Researcher: The target is a bacterial HYD1 signature containing ADP-ribosyltransferase family protein.

Target sequence: MAEDTDKNENPETLYHYTNAEGQKAILESQKLKPSLKEQNPQDARYGDGQYLTDIKPNTKSKPQISRALVGLPYHGARFSHYIEIDVKDLDVQEGRKHVYVVKNDEDLDLSERIVSSGENTK

Starting nanobody, numbered sequentially along its chain: DVQLQASGGGSVQAGGSLRLSCVASQNIDDNMSMGWYRQVPGSQRERVALIIGDVITYAGSVEGRFTISRDNAKNSIYLQMNNLKPEDSAVYYCRASKSGSYWGQGTQVTVSS

Predicted complex (target, then binder):
């Protein structure tokens, strides 16, 4: 088969990690707010949009996820639960390893995009 | 592919109750997103209730009146609708998400004053 193994395809699903209360709030609202550069440039280093990850649930511990996404291992309580989101047909760009941006300046409607959700138990 | 069979719709007077059922053609599991949506002609389809594992959420307009439940042994979800109001009239759809989004055929709920 083709030798071009470095070619990245856009992922069809990505994950949002949060705590249990955040999980419930997002599932109730069916919306995910964008990070906006004009409001807080540090939260939007790769542009306006929803920041998601390709880290699959139960493959890294909460401290490992914290280190990968925020650089420090001790914020793991914020990464206890996940929501898997269908991002097909969205403008998705990789900002850095494990960090993807759905390019968007509005809330992302999740009402028909939530694939799965649960607790990260690793 | 998952096939979903919805039933239980009908006509009732305001204040009445109905129970909707949705049977999936394949085993369902706790982490799947399953739920009920409704649509009135000319409007966007809206979430009514969602169940994923232990998390259950409702649209604000139905909270306290509707109850979603799941029976994995019967591959089914249910929506108990109490104290029905004319604004609850709609076609109700069940949805499951697995490797894609799957919808049942709608079932009409009509609530008379």
């Amino acid at each position: 088969m083709a030798e071009d193994t470095d070619k990245n395809e856009n992922p069809e699903t990505l994950y949002h990690y949060t705590n249990a209360e955040g999980q419930k709030a997002i599932l109730e609202s069916q919306k995910l707010k964008p990070s906006l550069k004009e409001q807080n440039p540090q939260d939007a280093r790769y542009g306006d949009g929803q920041y998601l990850t390709d880290i699959k649930p139960n493959t890294k511990s909460k401290p490992q996820i914290s280190r990968a996404l925020v650089g420090l291992p001790y914020h793991g309580a914020r990464f206890s639960h996940y929501i898997e989101i269908d991002v097909k047909d969205l403008d998705v760009q990789e900002g850095r390893k494990h960090v993807y941006v759905v390019k968007n300046d509005e809330d992302l409607d999740l009402s028909e995009r939530i694939v799965s959700s649960g607790e990260n138990t690793k | 592919d998952v096939q979903l069979q919805a039933s239980g719709g009908g006509s009732v007077q305001a204040g009445g109750s109905l129970r909707l059922s949705c049977v999936a053609s394949q085993n369902i599991d706790d982490n799947m997103s399953m739920g009920w949506y409704r649509q009135v002609p000319g409007s966007q389809r809206e979430r009514v209730a969602l169940i994923i594992g232990d998390v259950i959420t409702y649209a604000g307009s139905v909270e306290g009146r509707f109850t979603i439940s799941r029976d994995n042994a019967k591959n089914s979800i249910y929506l108990q609708m109490n104290n029905l109001k004319p604004e609850d009239s709609a076609v109700y759809y069940c949805r499951a998400s697995k490797s894609g989004s799957y919808w049942g055929q709608g079932t009409q709920v009509t609530v008379s004053s």

Modeller: Every structure and outcome here is computed, and none is measured.

Researcher: Binder Arg95 rests against target Glu112 and hydrogen-bonds to its backbone. How does R95Y change binding?

Modeller: It erodes predicted binding. The mutant cannot be placed reliably, perhaps because tyrosine lacks arginine's attraction to the glutamate. The starting design remains the reference.

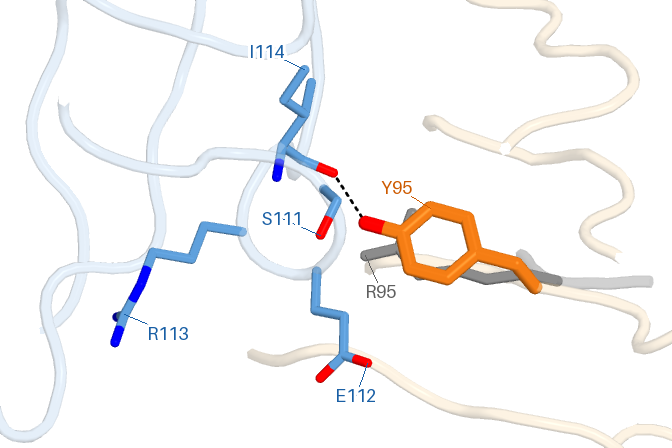
R95Y, with the old side chain gray, the new one orange, and target Ser111, Glu112, Arg113 and Ile114 blue. In every panel, a dashed line is a polar contact in that particular model; only those that persist from model to model count as bonds in the text.

Researcher: Binder Ser97 touches target Val115. Should I expect S97Y to leave binding intact, or change it?

Modeller: Expect it to stay about the same, so serine remains. Tyrosine keeps that contact and hydrogen-bonds to target Asp86, but binder Tyr37, Arg45 and Arg47 lose polar contacts, possibly cancelling the gain.

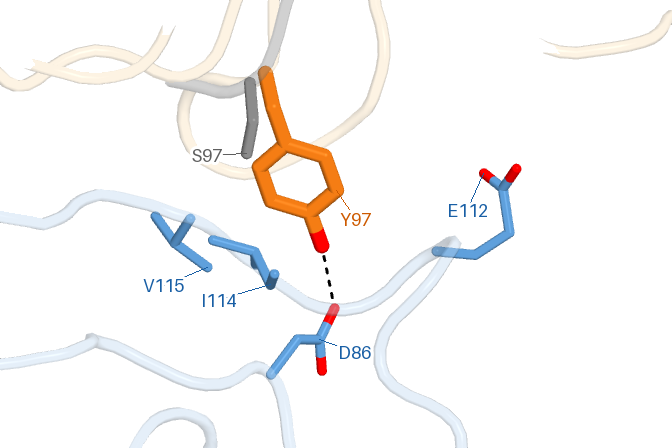
S97Y beside target Asp86 and Val115.

Researcher: Binder Ile52 lies against target Leu27 and Ser117. Is I52L a stronger binder, a weaker one, or no different?

Modeller: A far weaker one in the prediction, with no dependable binding arrangement. The side chains are equal in size, so isoleucine's shape probably matters.

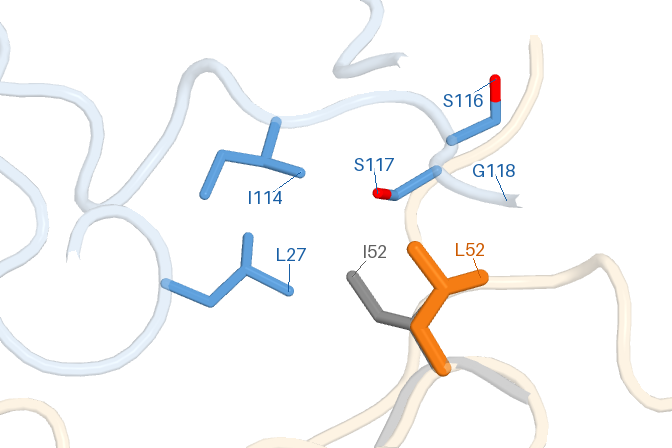
I52L laid onto the reference pose, near target Leu27, Ile114 and Ser117.

Researcher: Binder Ser33 contacts target Ile114. Which direction does binding move with S33F?

Modeller: Downward, as modelled. The mutant's placement is uncertain, but a phenyl ring may be too bulky here.

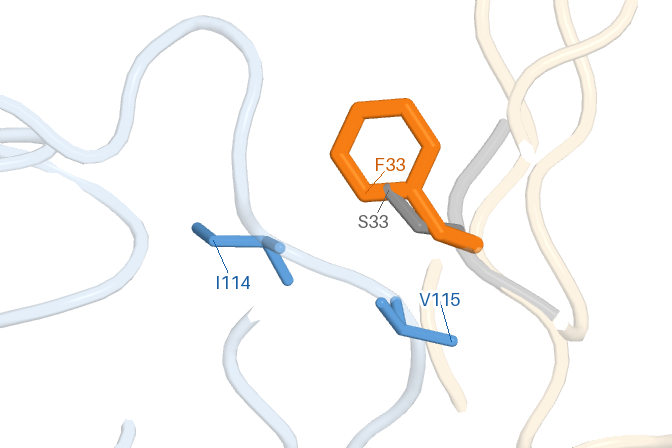
S33F beside target Ile114 and Val115.

Researcher: Binder Ser33 and Ser97 touch target Ile114 and Val115 respectively. What happens to affinity with S33A+S97R?

Modeller: Predicted affinity rises, and this becomes the reference. Ala33 keeps its packing and makes a backbone-to-backbone hydrogen bond with target Val115. Arg97 forms a salt bridge with target Asp86, as does binder Arg95 with target Glu112, although binder Tyr37, Arg45 and Arg47 lose polar contacts. Backbone pairing and complementary charge could both help; neither mutation can take sole credit.

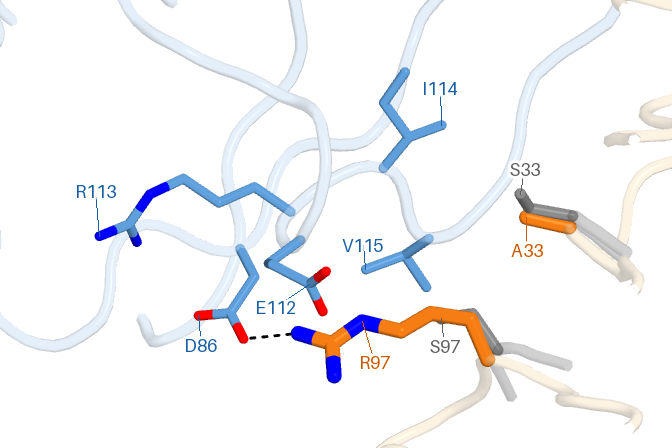
S33A+S97R with target Asp86, Glu112, Ile114 and Val115.

Researcher: Binder Val55 sits against target Leu27. How would you characterise V55L?

Modeller: Unfavourable: computed binding suffers. Leucine keeps that contact and also reaches target Lys24, so the contacts alone don't explain the decline.

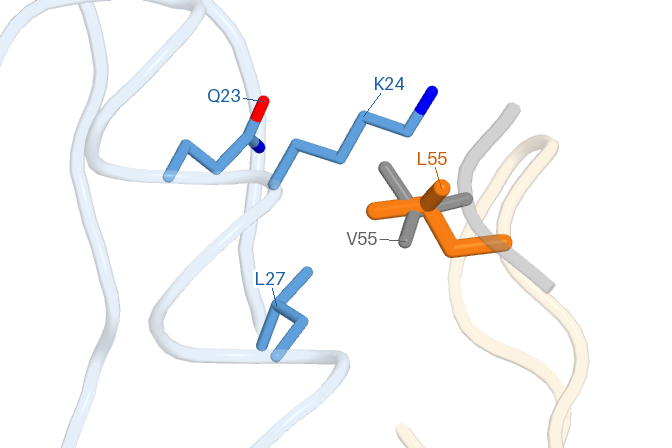
V55L near target Gln23, Lys24 and Leu27.

Researcher: Binder Asn31 touches target Ser117 and pairs with its backbone, while binder Arg97 bridges to target Asp86 and touches Val115. What does N31L+R97K do to binding?

Modeller: It sharply erodes predicted binding, leaving no trustworthy pose. Leucine may fit poorly, or the shorter lysine may bridge less well, but their effects cannot be separated.

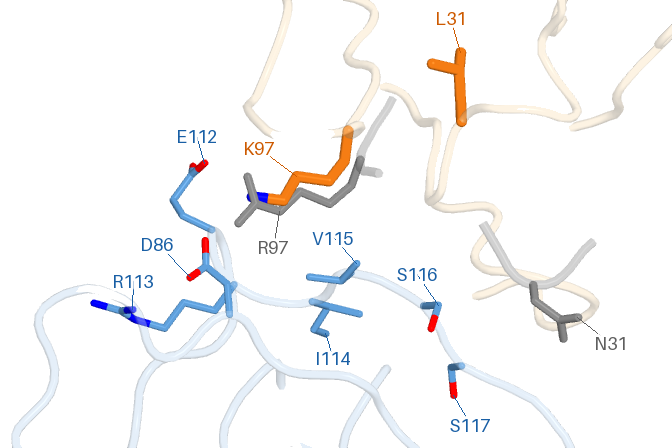
N31L+R97K with target Asp86, Val115 and Ser117.

Researcher: Binder Ile52 meets target Leu27, Ile114 and Ser117, and binder Thr57 meets target Glu28. Should I expect binding to change with I52A+T57H?

Modeller: Yes, expect a change for the worse. Histidine contacts target Glu28 and Gln30 and hydrogen-bonds to the Glu28 backbone, but alanine scarcely reaches isoleucine's partners. Lost hydrophobic packing is a plausible cause, though histidine could contribute.

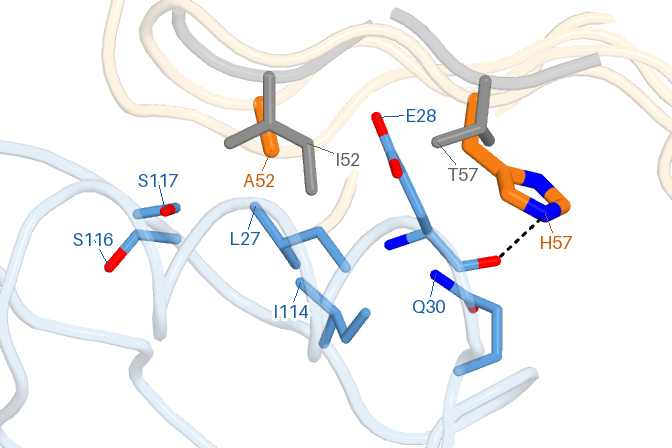
I52A+T57H with target Leu27, Glu28, Gln30, Ile114 and Ser117.

Researcher: Binder Ala33 touches target Ile114 and pairs with the Val115 backbone, and binder Arg95 bridges to target Glu112. Where does A33V+R95P belong: stronger, weaker or unchanged?

Modeller: Weaker, by prediction. Valine keeps the backbone bond and adds packing with target Val115 and Ser116, but proline makes no lasting contact. Binder Arg97 also loses its bridge to target Asp86. Those lost charge pairs may outweigh the contacts that binder Tyr37 and Arg45 regain, though neither mutation is isolated.

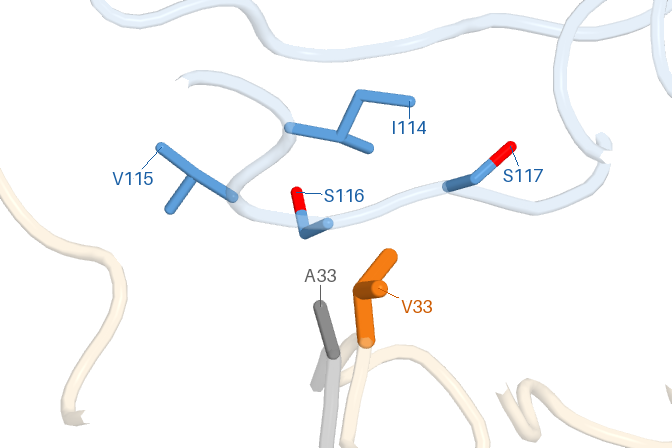
A33V beside target Ile114, Val115 and Ser116.

Researcher: Binder Arg97 lies against target Val115 and pairs with Asp86. Which way does R97E move binding?

Modeller: Steeply downward in the prediction, with no reliable pose. The likely reason is that glutamate replaces the salt bridge with repulsion.

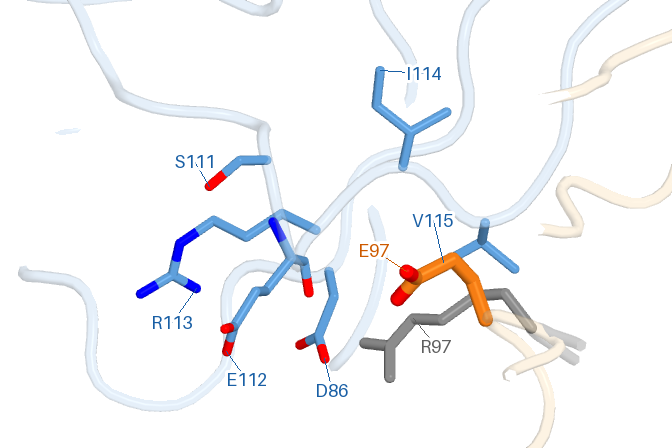
R97E near target Asp86, Glu112 and Val115.

Researcher: Binder Thr57 leans on target Glu28. What happens to affinity with T57V?

Modeller: Computed affinity rises, and Val57 joins the reference. It only grazes target Leu27, Glu28 and Gln30, while binder Tyr37 gains a hydrogen bond to target Glu112. Swapping a hydroxyl for a methyl may make shedding water easier, but the local contacts offer no clear explanation.

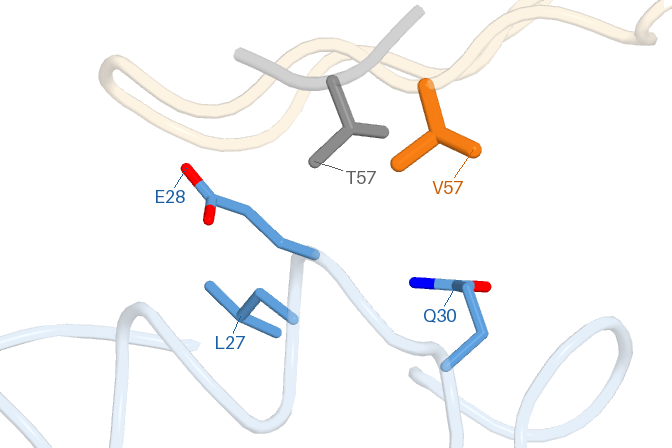
T57V beside target Leu27, Glu28 and Gln30.

Researcher: Binder Asn31 contacts target Ser117, and their backbones pair. What is the effect of N31Y?

Modeller: Very unfavourable: modelled binding suffers greatly. The backbone bond survives, but packing shifts to target Gly118, and binder Tyr37 loses its bond to target Glu112. The large ring may nudge the binder out of position.

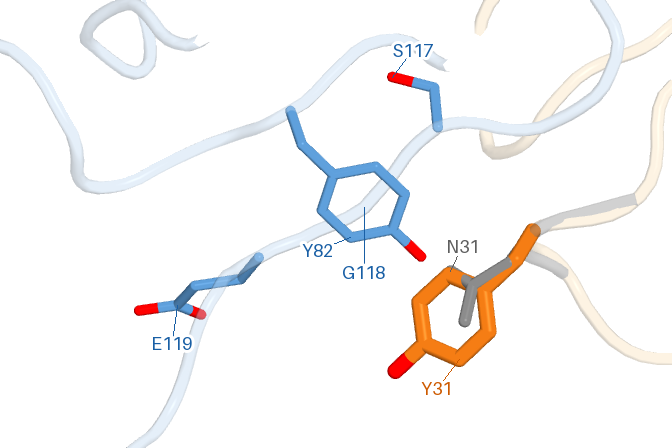
N31Y near target Tyr82, Ser117 and Gly118.

Researcher: Binder Val55 touches target Leu27. Briefly, how does V55D change binding?

Modeller: It severely erodes predicted binding. Aspartate still touches Leu27, binder Asn31 trades packing for a further hydrogen bond at target Ser117, and binder Tyr37 loses its bond to target Glu112. Holding a charge against leucine, near target Glu28, is probably costly.

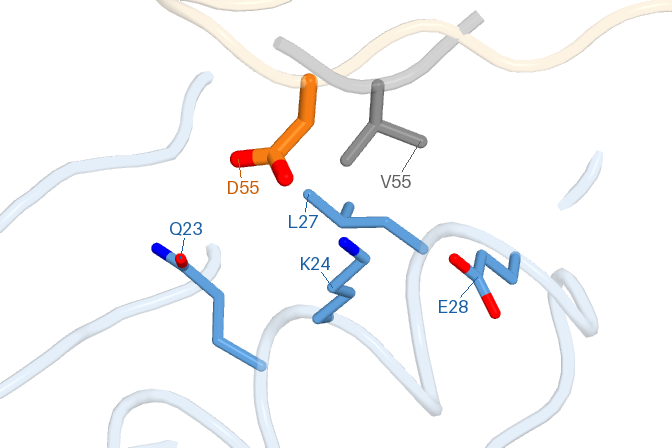
V55D near target Lys24, Leu27 and Glu28.

Researcher: Binder Arg95 forms a salt bridge with target Glu112. Would R95H leave binding intact?

Modeller: No, it is expected to worsen. Histidine finds no stable partner, and binder Tyr37 and Arg47 lose contacts with target Glu112 and Ser111 respectively. Together with the tyrosine and proline mutants, this suggests a need for reach and positive charge.

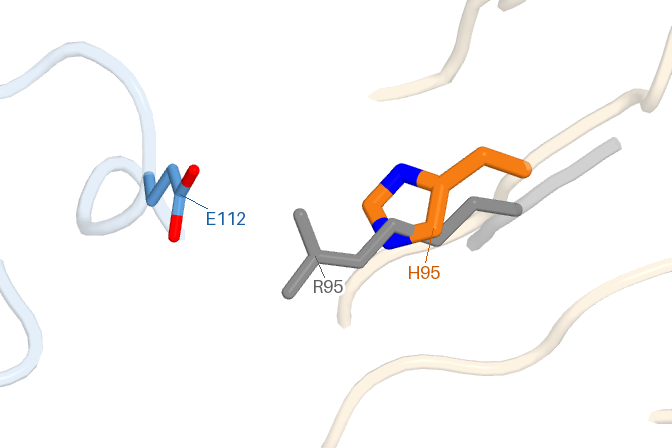
R95H beside target Glu112.

Researcher: Binder Asn31 has both packing and a backbone bond with target Ser117. Does N31S give a stronger binder, a weaker one, or no change?

Modeller: A stronger predicted binder, which becomes the reference. Serine keeps only the backbone bond. Binder Ala33 gains packing with target Ile114 and Val115, and binder Ile52 exchanges target Ile114 for Ser116. A smaller side chain may let the chains settle together, consistent with the poor showing of the leucine and tyrosine mutants.

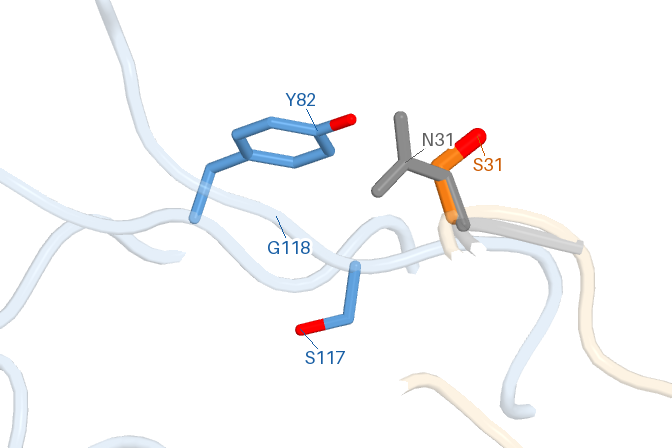
N31S near target Tyr82, Ser117 and Gly118.

Researcher: Binder Gly53 has no persistent contact with the target. How would you characterise G53L?

Modeller: Favourable: predicted binding improves, and the mutation is kept. Leucine rests on target Ser117, and binder Asp54 gains a salt bridge with target Lys24. The side chain may fill empty space and steady its loop, CDR2.

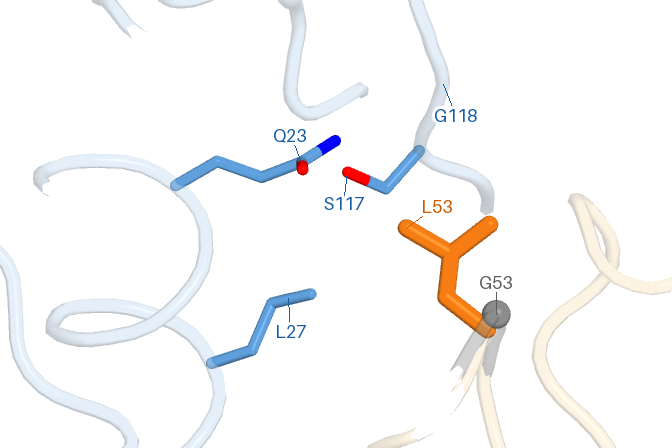
G53L near target Gln23, Leu27, Ser117 and Gly118.

Researcher: Which design is best overall?

Modeller: The one carrying N31S+S33A+G53L+T57V+S97R. It is predicted to bind far better than the start, with a confidently modelled interface.

Final sequence: DVQLQASGGGSVQAGGSLRLSCVASQNIDDSMAMGWYRQVPGSQRERVALIILDVIVYAGSVEGRFTISRDNAKNSIYLQMNNLKPEDSAVYYCRARKSGSYWGQGTQVTVSS

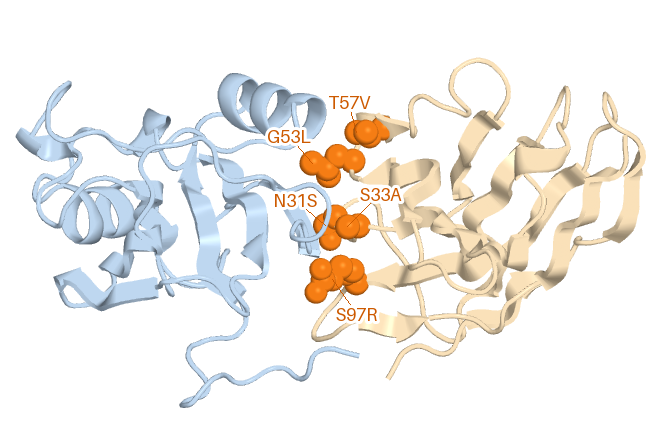
The final complex, with the target pale blue, the binder pale orange and the side chains that differ from the start as orange spheres.

Researcher: What does this target want from a binder?

Modeller: The predictions favour small residues at binder positions 31 and 33, here serine and alanine, whose backbones pair with the target strand at Ser117 and Val115. They favour arginines at binder positions 95 and 97, facing target Glu112 and Asp86. They also favour nonpolar side chains in CDR2: Ile52 and Val55 against Leu27 on the target's helix, Leu53 against target Ser117, and Val57 beside target Gln30. Binder Asp54, Tyr37 and Arg47 add polar contacts.

They disfavour aromatic bulk at binder positions 31 and 33, negative charge at 55 or 97, and replacing Arg95. Even leucine fares worse at 52 and 55, so shape appears to matter as well as hydrophobicity.